# Designing a minibinder against a Bartonella DUF3885 protein

The target is a DUF3885 domain-containing protein from an unclassified Bartonella.

Target sequence: MKEKFQDFIAPLGVKNIPFGAFYNFPHALRFELGIGENRIKRMVSAFDRARAICNHILEMQIDEIYAVFRIIDEKRRSFNKQRFFETMLDYLNIKADDFINLGIVEMPDGFNNDDDSLCCYWYAVKLKSLEDIDGFLWFPVSAEMGFKPILLADLYIYDRKNAILIHPYDDRGMDVIAAQKQSLVRLYQDFNGWLLDYNRTKMDENFASFSD

Starting binder, 94 residues: MSRKKRFILVSNSGDRFTFRKRDRFLVVRLNEDDVEFYLSKDGSVADSDPEKSVSREEFDRFLKENGVGDAEYISRLIDYYLALKIFIEVLEDD

Modelled complex:
């Protein structure tokens, strides 16, 4: 089970996906999504920005692009997993059998309980078109804006062929990481105004002097 | 021997940790000036006041008093998770 997940993410150069993607990969960008305090306007701006970034960095040709989900629960429990699949069926009409089961993986180092009671259940679904991303993006960007449903999972958009991992974590922001710095240069340049200010200095040090 | 129910981590999105106990959720937000704790029935914190809010200074002092150090960012995120786990256990003693 663990080998399947590790083979799946091997292009990223890691054996597990850590929390805090921006801080745990050498080549990463962090974008500000939501603008303003009005919930509806903020949700729309967060969704629009997340969608624009995804469309820009992902190739028009859908080949090995996945929505990838981490579901954390206690070992031998299925509550969060059951809730996840109910949400996918009810809101996106995706059946549990349509998901690729990537297996059960240990928690990232330092994030388990003292008795090792937690594990990660990993699932993926292959995207048929870039428009499929829209349904998945709803969950993280709407969660704190008062819109339902709430997804009990971490969502990633993963381009396995080009080794690009996207983490739209909520209405505040989104991480984009890549195994190769070159993959992020154009995104850095074209979406510079959306880079999160708190992290701008680090990103500028990595990307600002890059020449085409 | 029966095992106590406790809050377990169910998601992390950088500055936000979501924990679950049975059908209840504890959402923790690490803001620039404070750390906010929300009790939630569905994981949403919209239209909610935090159940508890602690200044970053107080939270950092709590980390230090409980032997949770500050290091590289990777170590710091782990330190925050460990501190939140301890802090949540203290809240449950109420």
């Amino acid at each position: 089970m663990k080998e399947k997940f590790q083979d799946f993410i091997a292009p990223l150069g890691v054996k597990n996906i850590p929390f805090g993607a921006f801080y745990n990969f050498p080549h990463a960008l962090r974008f500000e999504l939501g603008i303003g305090e009005n919930r509806i306007k903020r949700m729309v701006s967060a969704f629009d920005r997340a969608r624009a970034i995804c469309n820009h960095i992902l190739e028009m040709q859908i080949d090995e692009i996945y929505a990838v989900f981490r579901i954390i629960d206690e070992k031998r429990r299925s509550f969060n997993k059951q809730r996840f699949f109910e949400t996918m069926l009810d809101y996106l009409n995706i059946k549990a059998d349509d998901f690729i089961n990537l297996g059960i993986v240990e928690m990232p180092d330092g994030f388990n309980n003292d008795d090792d009671s937690l594990c990660c259940y990993w699932y993926a679904v292959k995207l048929k078109s870039l428009e499929d991303i829209d349904g998945f993006l709803w969950f993280p960007v709407s969660a704190e804006m008062g819109f339902k449903p709430i997804l009990l999972a971490d969502l990633y958009i993963y381009d396995r062929k080009n080794a690009i991992l996207i983490h739209p974590y909520d209405d505040r922001g989104m991480d984009v990481i890549a195994a190769q710095k070159q993959s992020l240069v154009r995104l850095y340049q074209d979406f510079n105004g959306w880079l999160l200010d708190y992290n701008r200095t680090k990103m500028d040090e990595n990307f600002a002097s890059f020449s085409d | 021997m029966s095992r106590k129910k406790r809050f377990i981590l169910v998601s992390n999105s950088g500055d936000r940790f979501t924990f679950r106990k049975r059908d209840r959720f504890l959402v923790v937000r690490l803001n620039e000036d404070d750390v906010e704790f929300y009790l939630s029935k569905d994981g949403s914190v919209a239209d909610s006041d935090p159940e508890k809010s602690v200044s970053r200074e107080e939270f950092d002092r709590f980390l230090k008093e409980n032997g949770v150090g500050d290091a590289e960012y990777i170590s710091r995120l782990i330190d925050y998770y460990l501190a939140l786990k301890i802090f949540i256990e203290v809240l449950e003693d109420d």

Nothing here is measured in a lab: every structure and every outcome is a computed prediction.

1. The binder with I78G is predicted to match the reference, meaning the best design so far, which at this point is the starting binder. I78, in the binder's second helix, rests against target F111, whereas glycine only grazes target G110 and F111. The isoleucine side chain apparently contributes little. The edit is not kept.

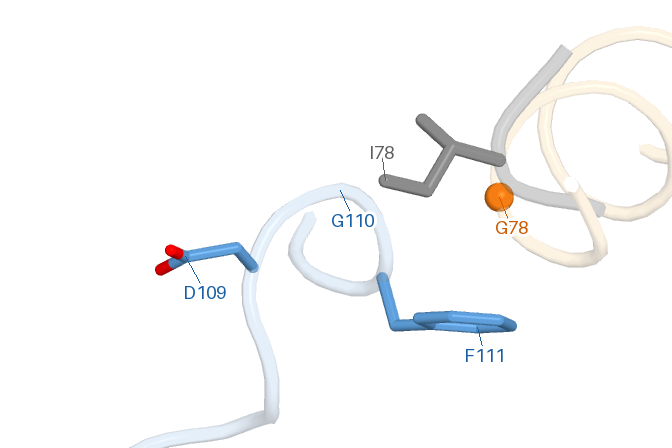
Close-up of I78G near target D109, G110 and F111, with the old side chain in gray, the new one in orange and target residues in blue. The close-ups each come from a single predicted structure, whose polar contacts are dashed; the discussion ignores those that don't recur across predictions.

2. It seems that G43D and S44D, placed together in the reference, are unfavorable to predicted binding. In this binder loop, G43 brushes target I150 and S44 lies against it. The variant cannot be placed reliably on the target, so its contacts are unknown. Two carboxylates may be poor neighbors for a hydrophobic isoleucine, though neither edit is tested alone. Both are dropped.

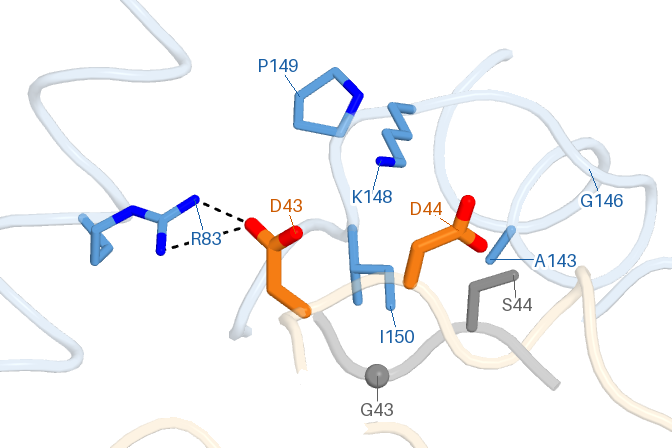
Close-up of G43D and S44D with target R83, K148, P149 and I150.

3. The model says L9V with G43R weakens the interface. L9, in the binder's first strand, sits against target F19, and the variant has no dependable binding position. Valine may be too short, or the loop may need the small, flexible glycine at 43, which has now been replaced in two poorer variants. The causes cannot be separated, and the reference stands.

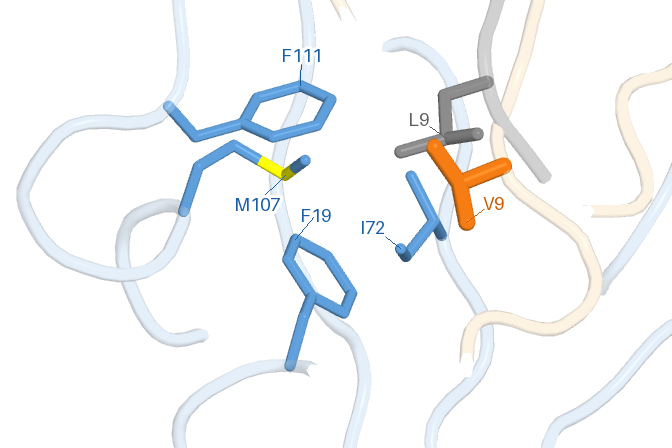
Close-up of L9V with target F19, I72, M107 and F111.

4. The binder with R22Y and I78F is expected to perform about as well as the reference. Loop residue R22 only skims target F79, and tyrosine finds no lasting partner. F78 lies against target G110 and F111, while binder L77 loses its contact with F111. Position 78 thus seems to accept anything from glycine to an aromatic ring. Neither edit is kept.

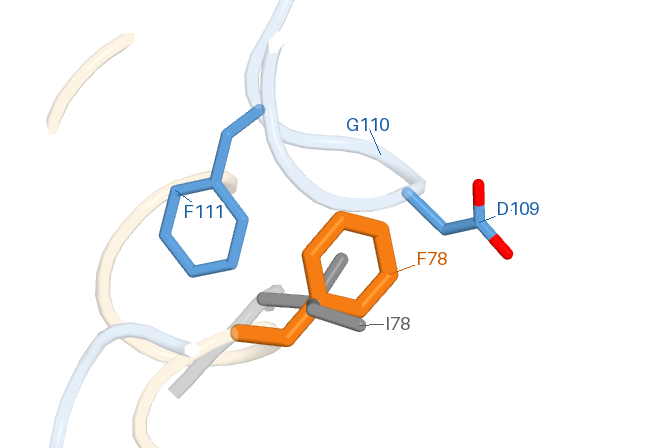
Close-up of I78F with target D109, G110 and F111.

5. R16K and D42I, when placed in the reference, appear unfavorable to modelled binding. R16, in the binder's second strand, forms a salt bridge with target E144, and loop residue D42 forms one with target K148. The variant's placement is uncertain. Lysine keeps the charge with less reach, while isoleucine cannot form a salt bridge at all, so either could be responsible. Both are discarded.

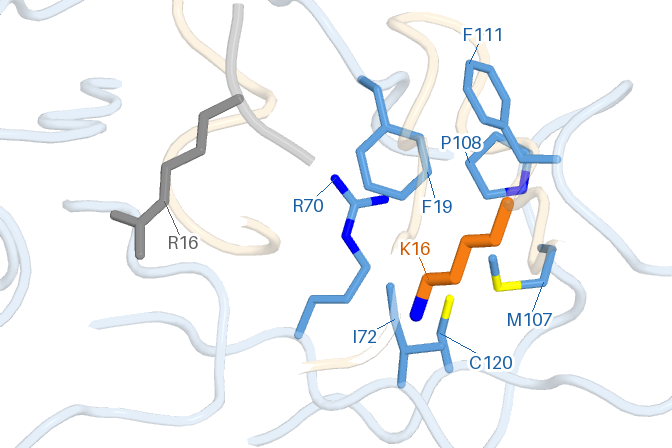
Close-up of R16K, with the variant laid onto the earlier design's pose and target F19, R70, I72 and F111 among the residues drawn.

6. The model says S13I weakens the interface with the target. S13, in the first strand, nestles against target Y169, and with isoleucine there the binder no longer settles into a clear position. A bulky, branched side chain probably does not fit the space that serine occupies. Serine stays.

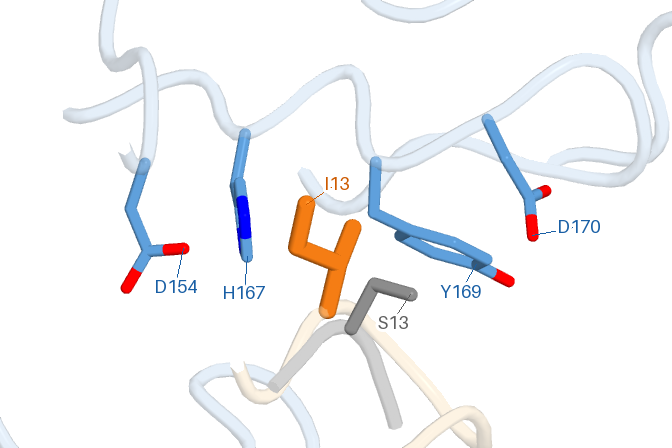
Close-up of S13I with target D154, H167, Y169 and D170.

7. The binder with F25K is predicted to underperform the reference. F25, in the third strand, lays its ring on target L152, and the lysine variant yields no trustworthy arrangement of the two proteins. The likely cost is the exchange of a hydrophobic contact for a charge that is hard to bury beside leucine. The edit is dropped.

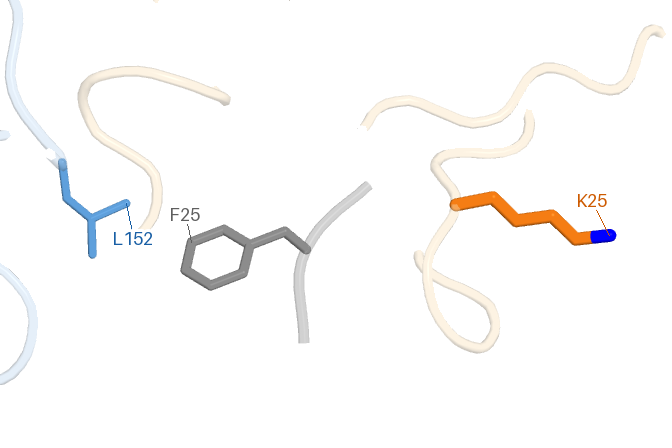
Close-up of F25K with target L152, the variant laid onto the earlier design's pose.

8. It seems that Y73I is inconsequential for predicted binding. Y73, in a binder loop, leans on target Y23, while isoleucine makes no persistent contact. Binder I8 also loses touch with target D73. Both contacts look dispensable, and the reference is unchanged.

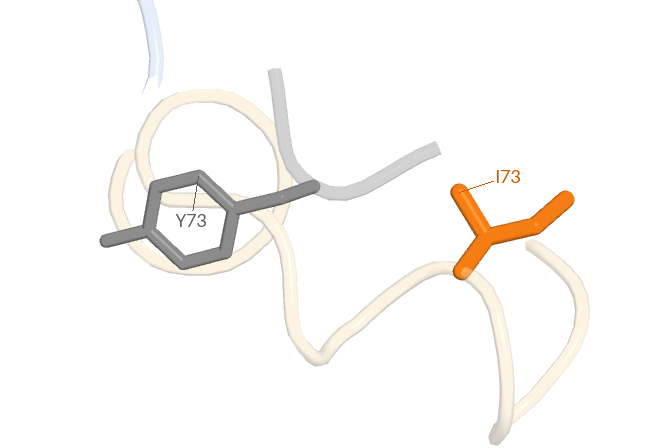
Close-up of Y73I, with the old binder laid onto the new pose and no target residue close enough to be drawn.

9. The model says N12Q with K85R strengthens the interface. In the first strand, Q12 rests on target F19 as asparagine did. In the second helix, R85 keeps lysine's hydrogen bond to the backbone of target N112 and adds a salt bridge with target D114. Binder D42 also gains a backbone hydrogen bond to target R83. Arginine's broad charged group plausibly suits this polar target loop, but the credit belongs to the pair. This variant becomes the reference.

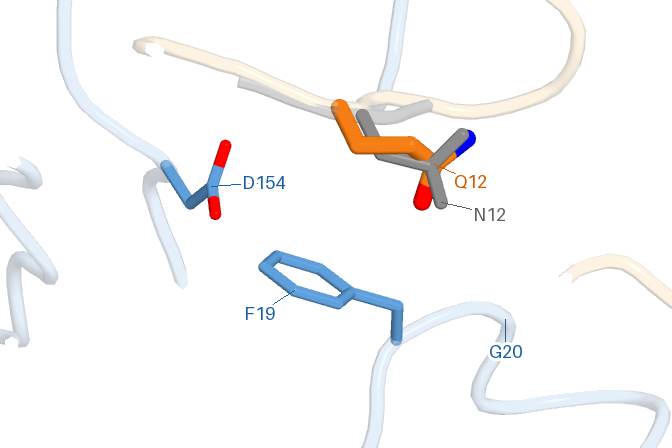
Close-up of N12Q with target F19, G20 and D154.

10. The binder with S11Q and F25Y is predicted to outbind the reference. In the first strand, S11 hydrogen-bonds to target D154; the longer glutamine instead lies along target L152 and bonds to the backbone of A153. F25 touches target R83 and L152, and tyrosine keeps the L152 contact while hydrogen-bonding to R83. Binder N31 loses a hydrogen bond to target R172. Each new side chain combines packing with a polar bond, which may explain their joint gain. Both are carried forward.

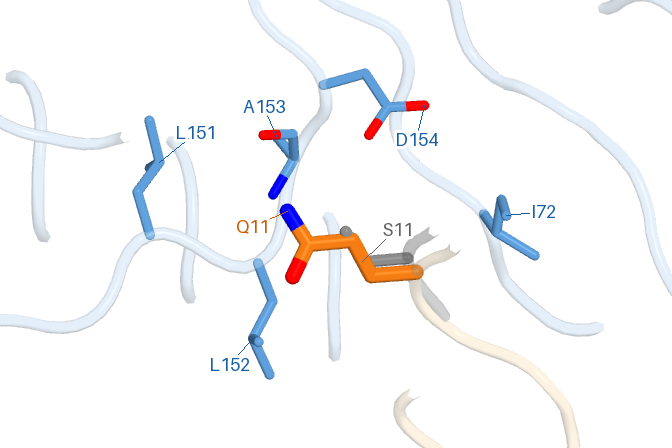
Close-up of S11Q with target I72, L151, L152, A153 and D154.

11. S13A and R29G together appear inconsequential for computed binding. Alanine gives up serine's hydrogen bond to the backbone of target Y169 but still touches that residue. Read alongside S13I, this suggests that small size matters more than the hydroxyl. In the third strand, glycine removes R29's salt bridge with target E144 and also its proximity to the positive target R172, changes that may offset each other. Neither edit is kept.

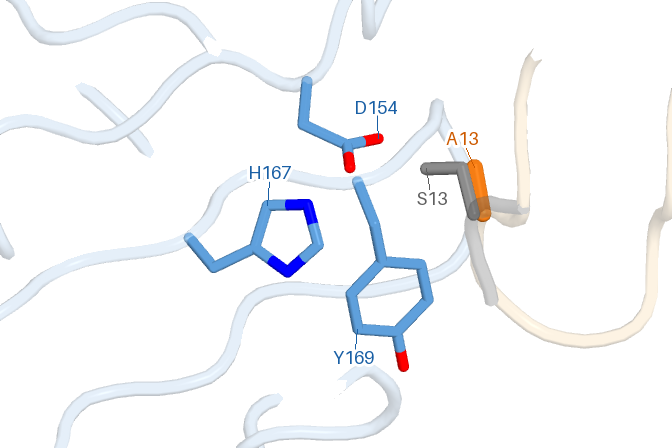
Close-up of S13A with target D154, H167 and Y169.

12. The model says I78S strengthens the interface with the target. Serine lies against target G110 and F111, just as isoleucine does in the reference. Elsewhere, binder D15 comes near the like-charged target D170, and binder R29 stops packing against target E144. These contacts do not explain the gain, and since glycine made no difference in the starting binder, small size alone is a doubtful reason. The variant becomes the reference.

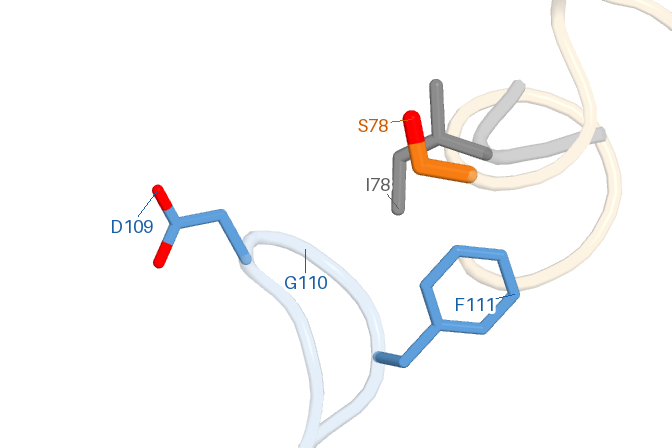
Close-up of I78S with target D109, G110 and F111.

13. The binder with L82K is expected to match the reference. L82, in the second helix, has no regular target partner, and lysine just reaches target G110. Binder Y81 and R85 gain hydrogen bonds to target N113, while R85 loses its salt bridge with target D114 and binder L77 leaves target F19. The helix seems able to trade contacts without net effect. The edit is not adopted.

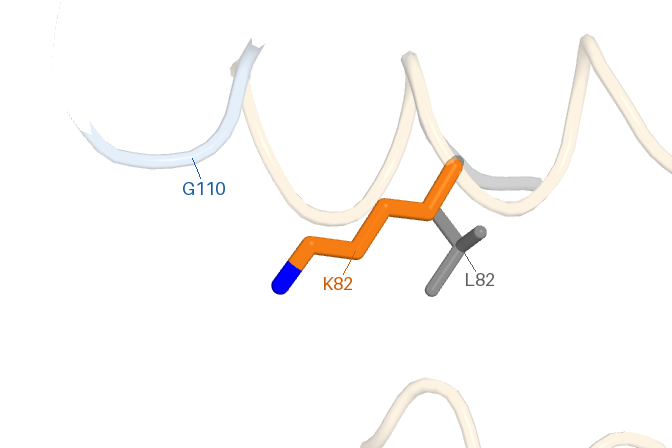
Close-up of L82K with target G110.

14. L9Q and D47P, placed in the reference, appear strongly unfavorable to predicted binding. L9 now packs against target I72, whereas glutamine only brushes I72, M107, F111 and L118, a hydrophobic cluster with little to offer an amide. Proline removes the salt bridge between loop residue D47 and target R39 and may also distort the loop. Either loss could underlie the large drop, and both edits are rejected.

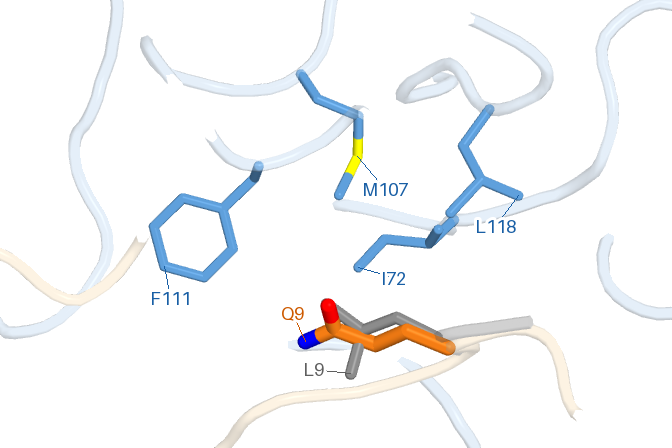
Close-up of L9Q with target I72, M107, F111 and L118.

15. The model says S48L with Y73G leaves the interface intact. Neither loop position holds a stable contact with the target, before or after the edits. As with Y73I, the tyrosine appears unnecessary. The reference stays as it is.

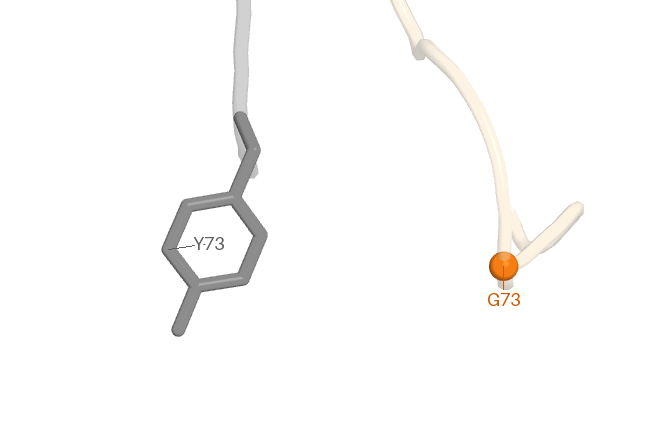
Close-up of Y73G, with the old binder laid onto the new pose and no target residue near enough to be shown.

16. The binder with I8V and L82K is predicted to be on a par with the reference. In the first strand, valine preserves isoleucine's contacts with target E74 and L118, so the extra carbon seems expendable. K82 rests on target G110, and binder R85 switches its salt bridge from target D114 to D116, suggesting some freedom in its choice of partner. Neither edit is kept.

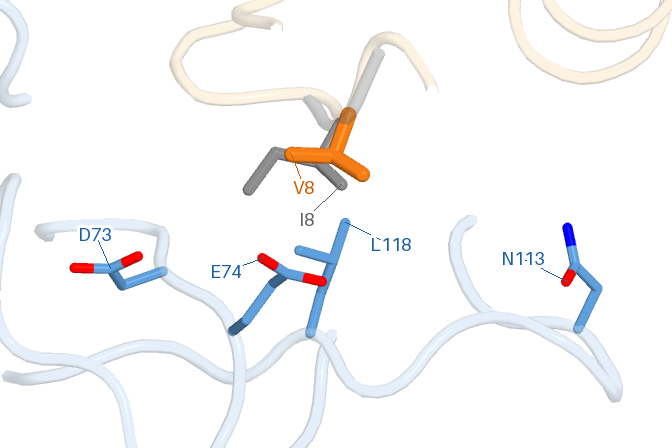
Close-up of I8V with target D73, E74, N113 and L118.

17. It seems that D15E and E72S, both in binder loops, are inconsequential for modelled binding. D15 sits near the like-charged target D170, while the longer glutamate forms a salt bridge with target R30. Position 72 has no consistent contact in either form. The charge pairing looks better yet brings no clear gain, perhaps because exposed salt bridges compete with water. The reference is retained.

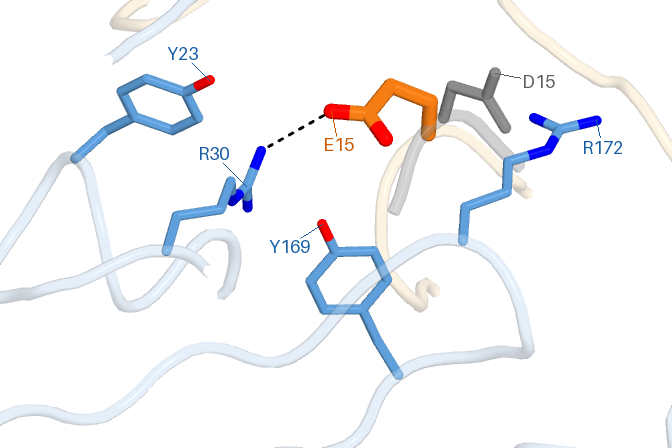
Close-up of D15E with target Y23, R30, Y169 and R172.

18. The model says D42A with L77I weakens the interface. Alanine keeps the backbone hydrogen bond to target R83 but loses the salt bridge with target K148. In the second helix, I77 retains leucine's contact with target F19 and adds F111, while binder R85 loses its bridge to target D114. Both variants lacking D42 fare worse, which points to its charge, although each carries a second edit. Neither edit is kept.

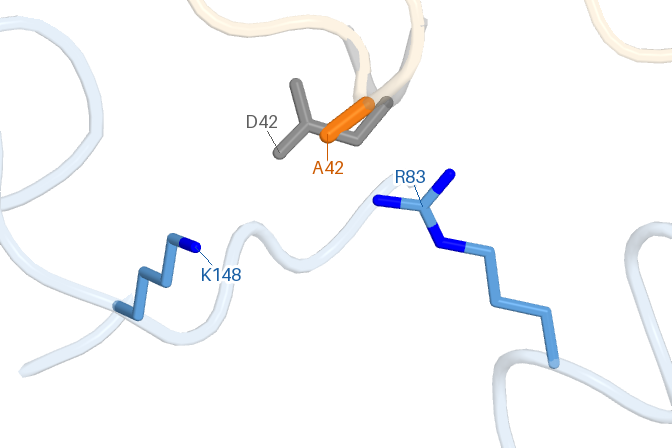
Close-up of D42A with target R83 and K148.

The best design is variant 12, which carries S11Q, N12Q, F25Y, I78S and K85R. It is predicted to bind far better than the starting binder, with a confidently modelled interface.

Final sequence: MSRKKRFILVQQSGDRFTFRKRDRYLVVRLNEDDVEFYLSKDGSVADSDPEKSVSREEFDRFLKENGVGDAEYISRLSDYYLALRIFIEVLEDD

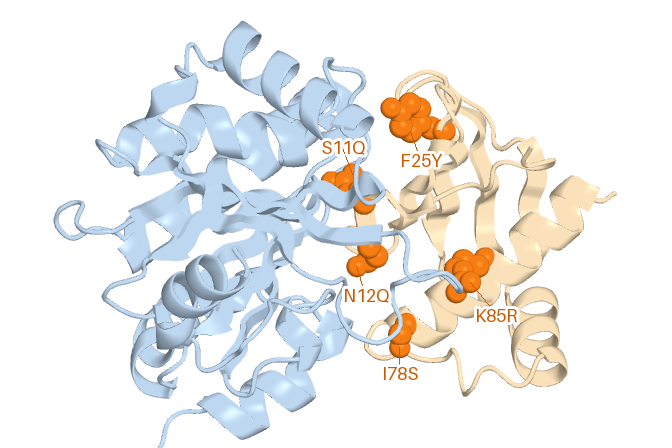
The whole final complex, with the target in pale blue, the binder in pale orange and the side chains that differ from the start as orange spheres.

The predictions favor a binder whose strands cover the target's hydrophobic patches and add hydrogen bonds at their edges. That means leucine at binder position 9 against target I72, glutamine at 11 and tyrosine at 25 around target L152, glutamine at 12 on target F19, and a small residue at 13 beside target Y169. In the second helix, they favor serine at 78 against target G110 and F111, and arginine at 85 by target N112 and D114. Of the five retained edits, only I78S is tested alone.

The predictions also favor keeping the salt bridges from binder R16, D42 and D47 to target E144, K148 and R39, respectively, though this evidence comes from paired edits. Binder positions 8, 15, 29, 48, 72, 73 and 82 appear tolerant of the changes tried. The clearest things to avoid are a bulky, branched residue at 13 and lysine at 25. Less certainly, the predictions argue against a shorter or polar residue at 9, proline at 47, and charges at 43 and 44 beside target I150.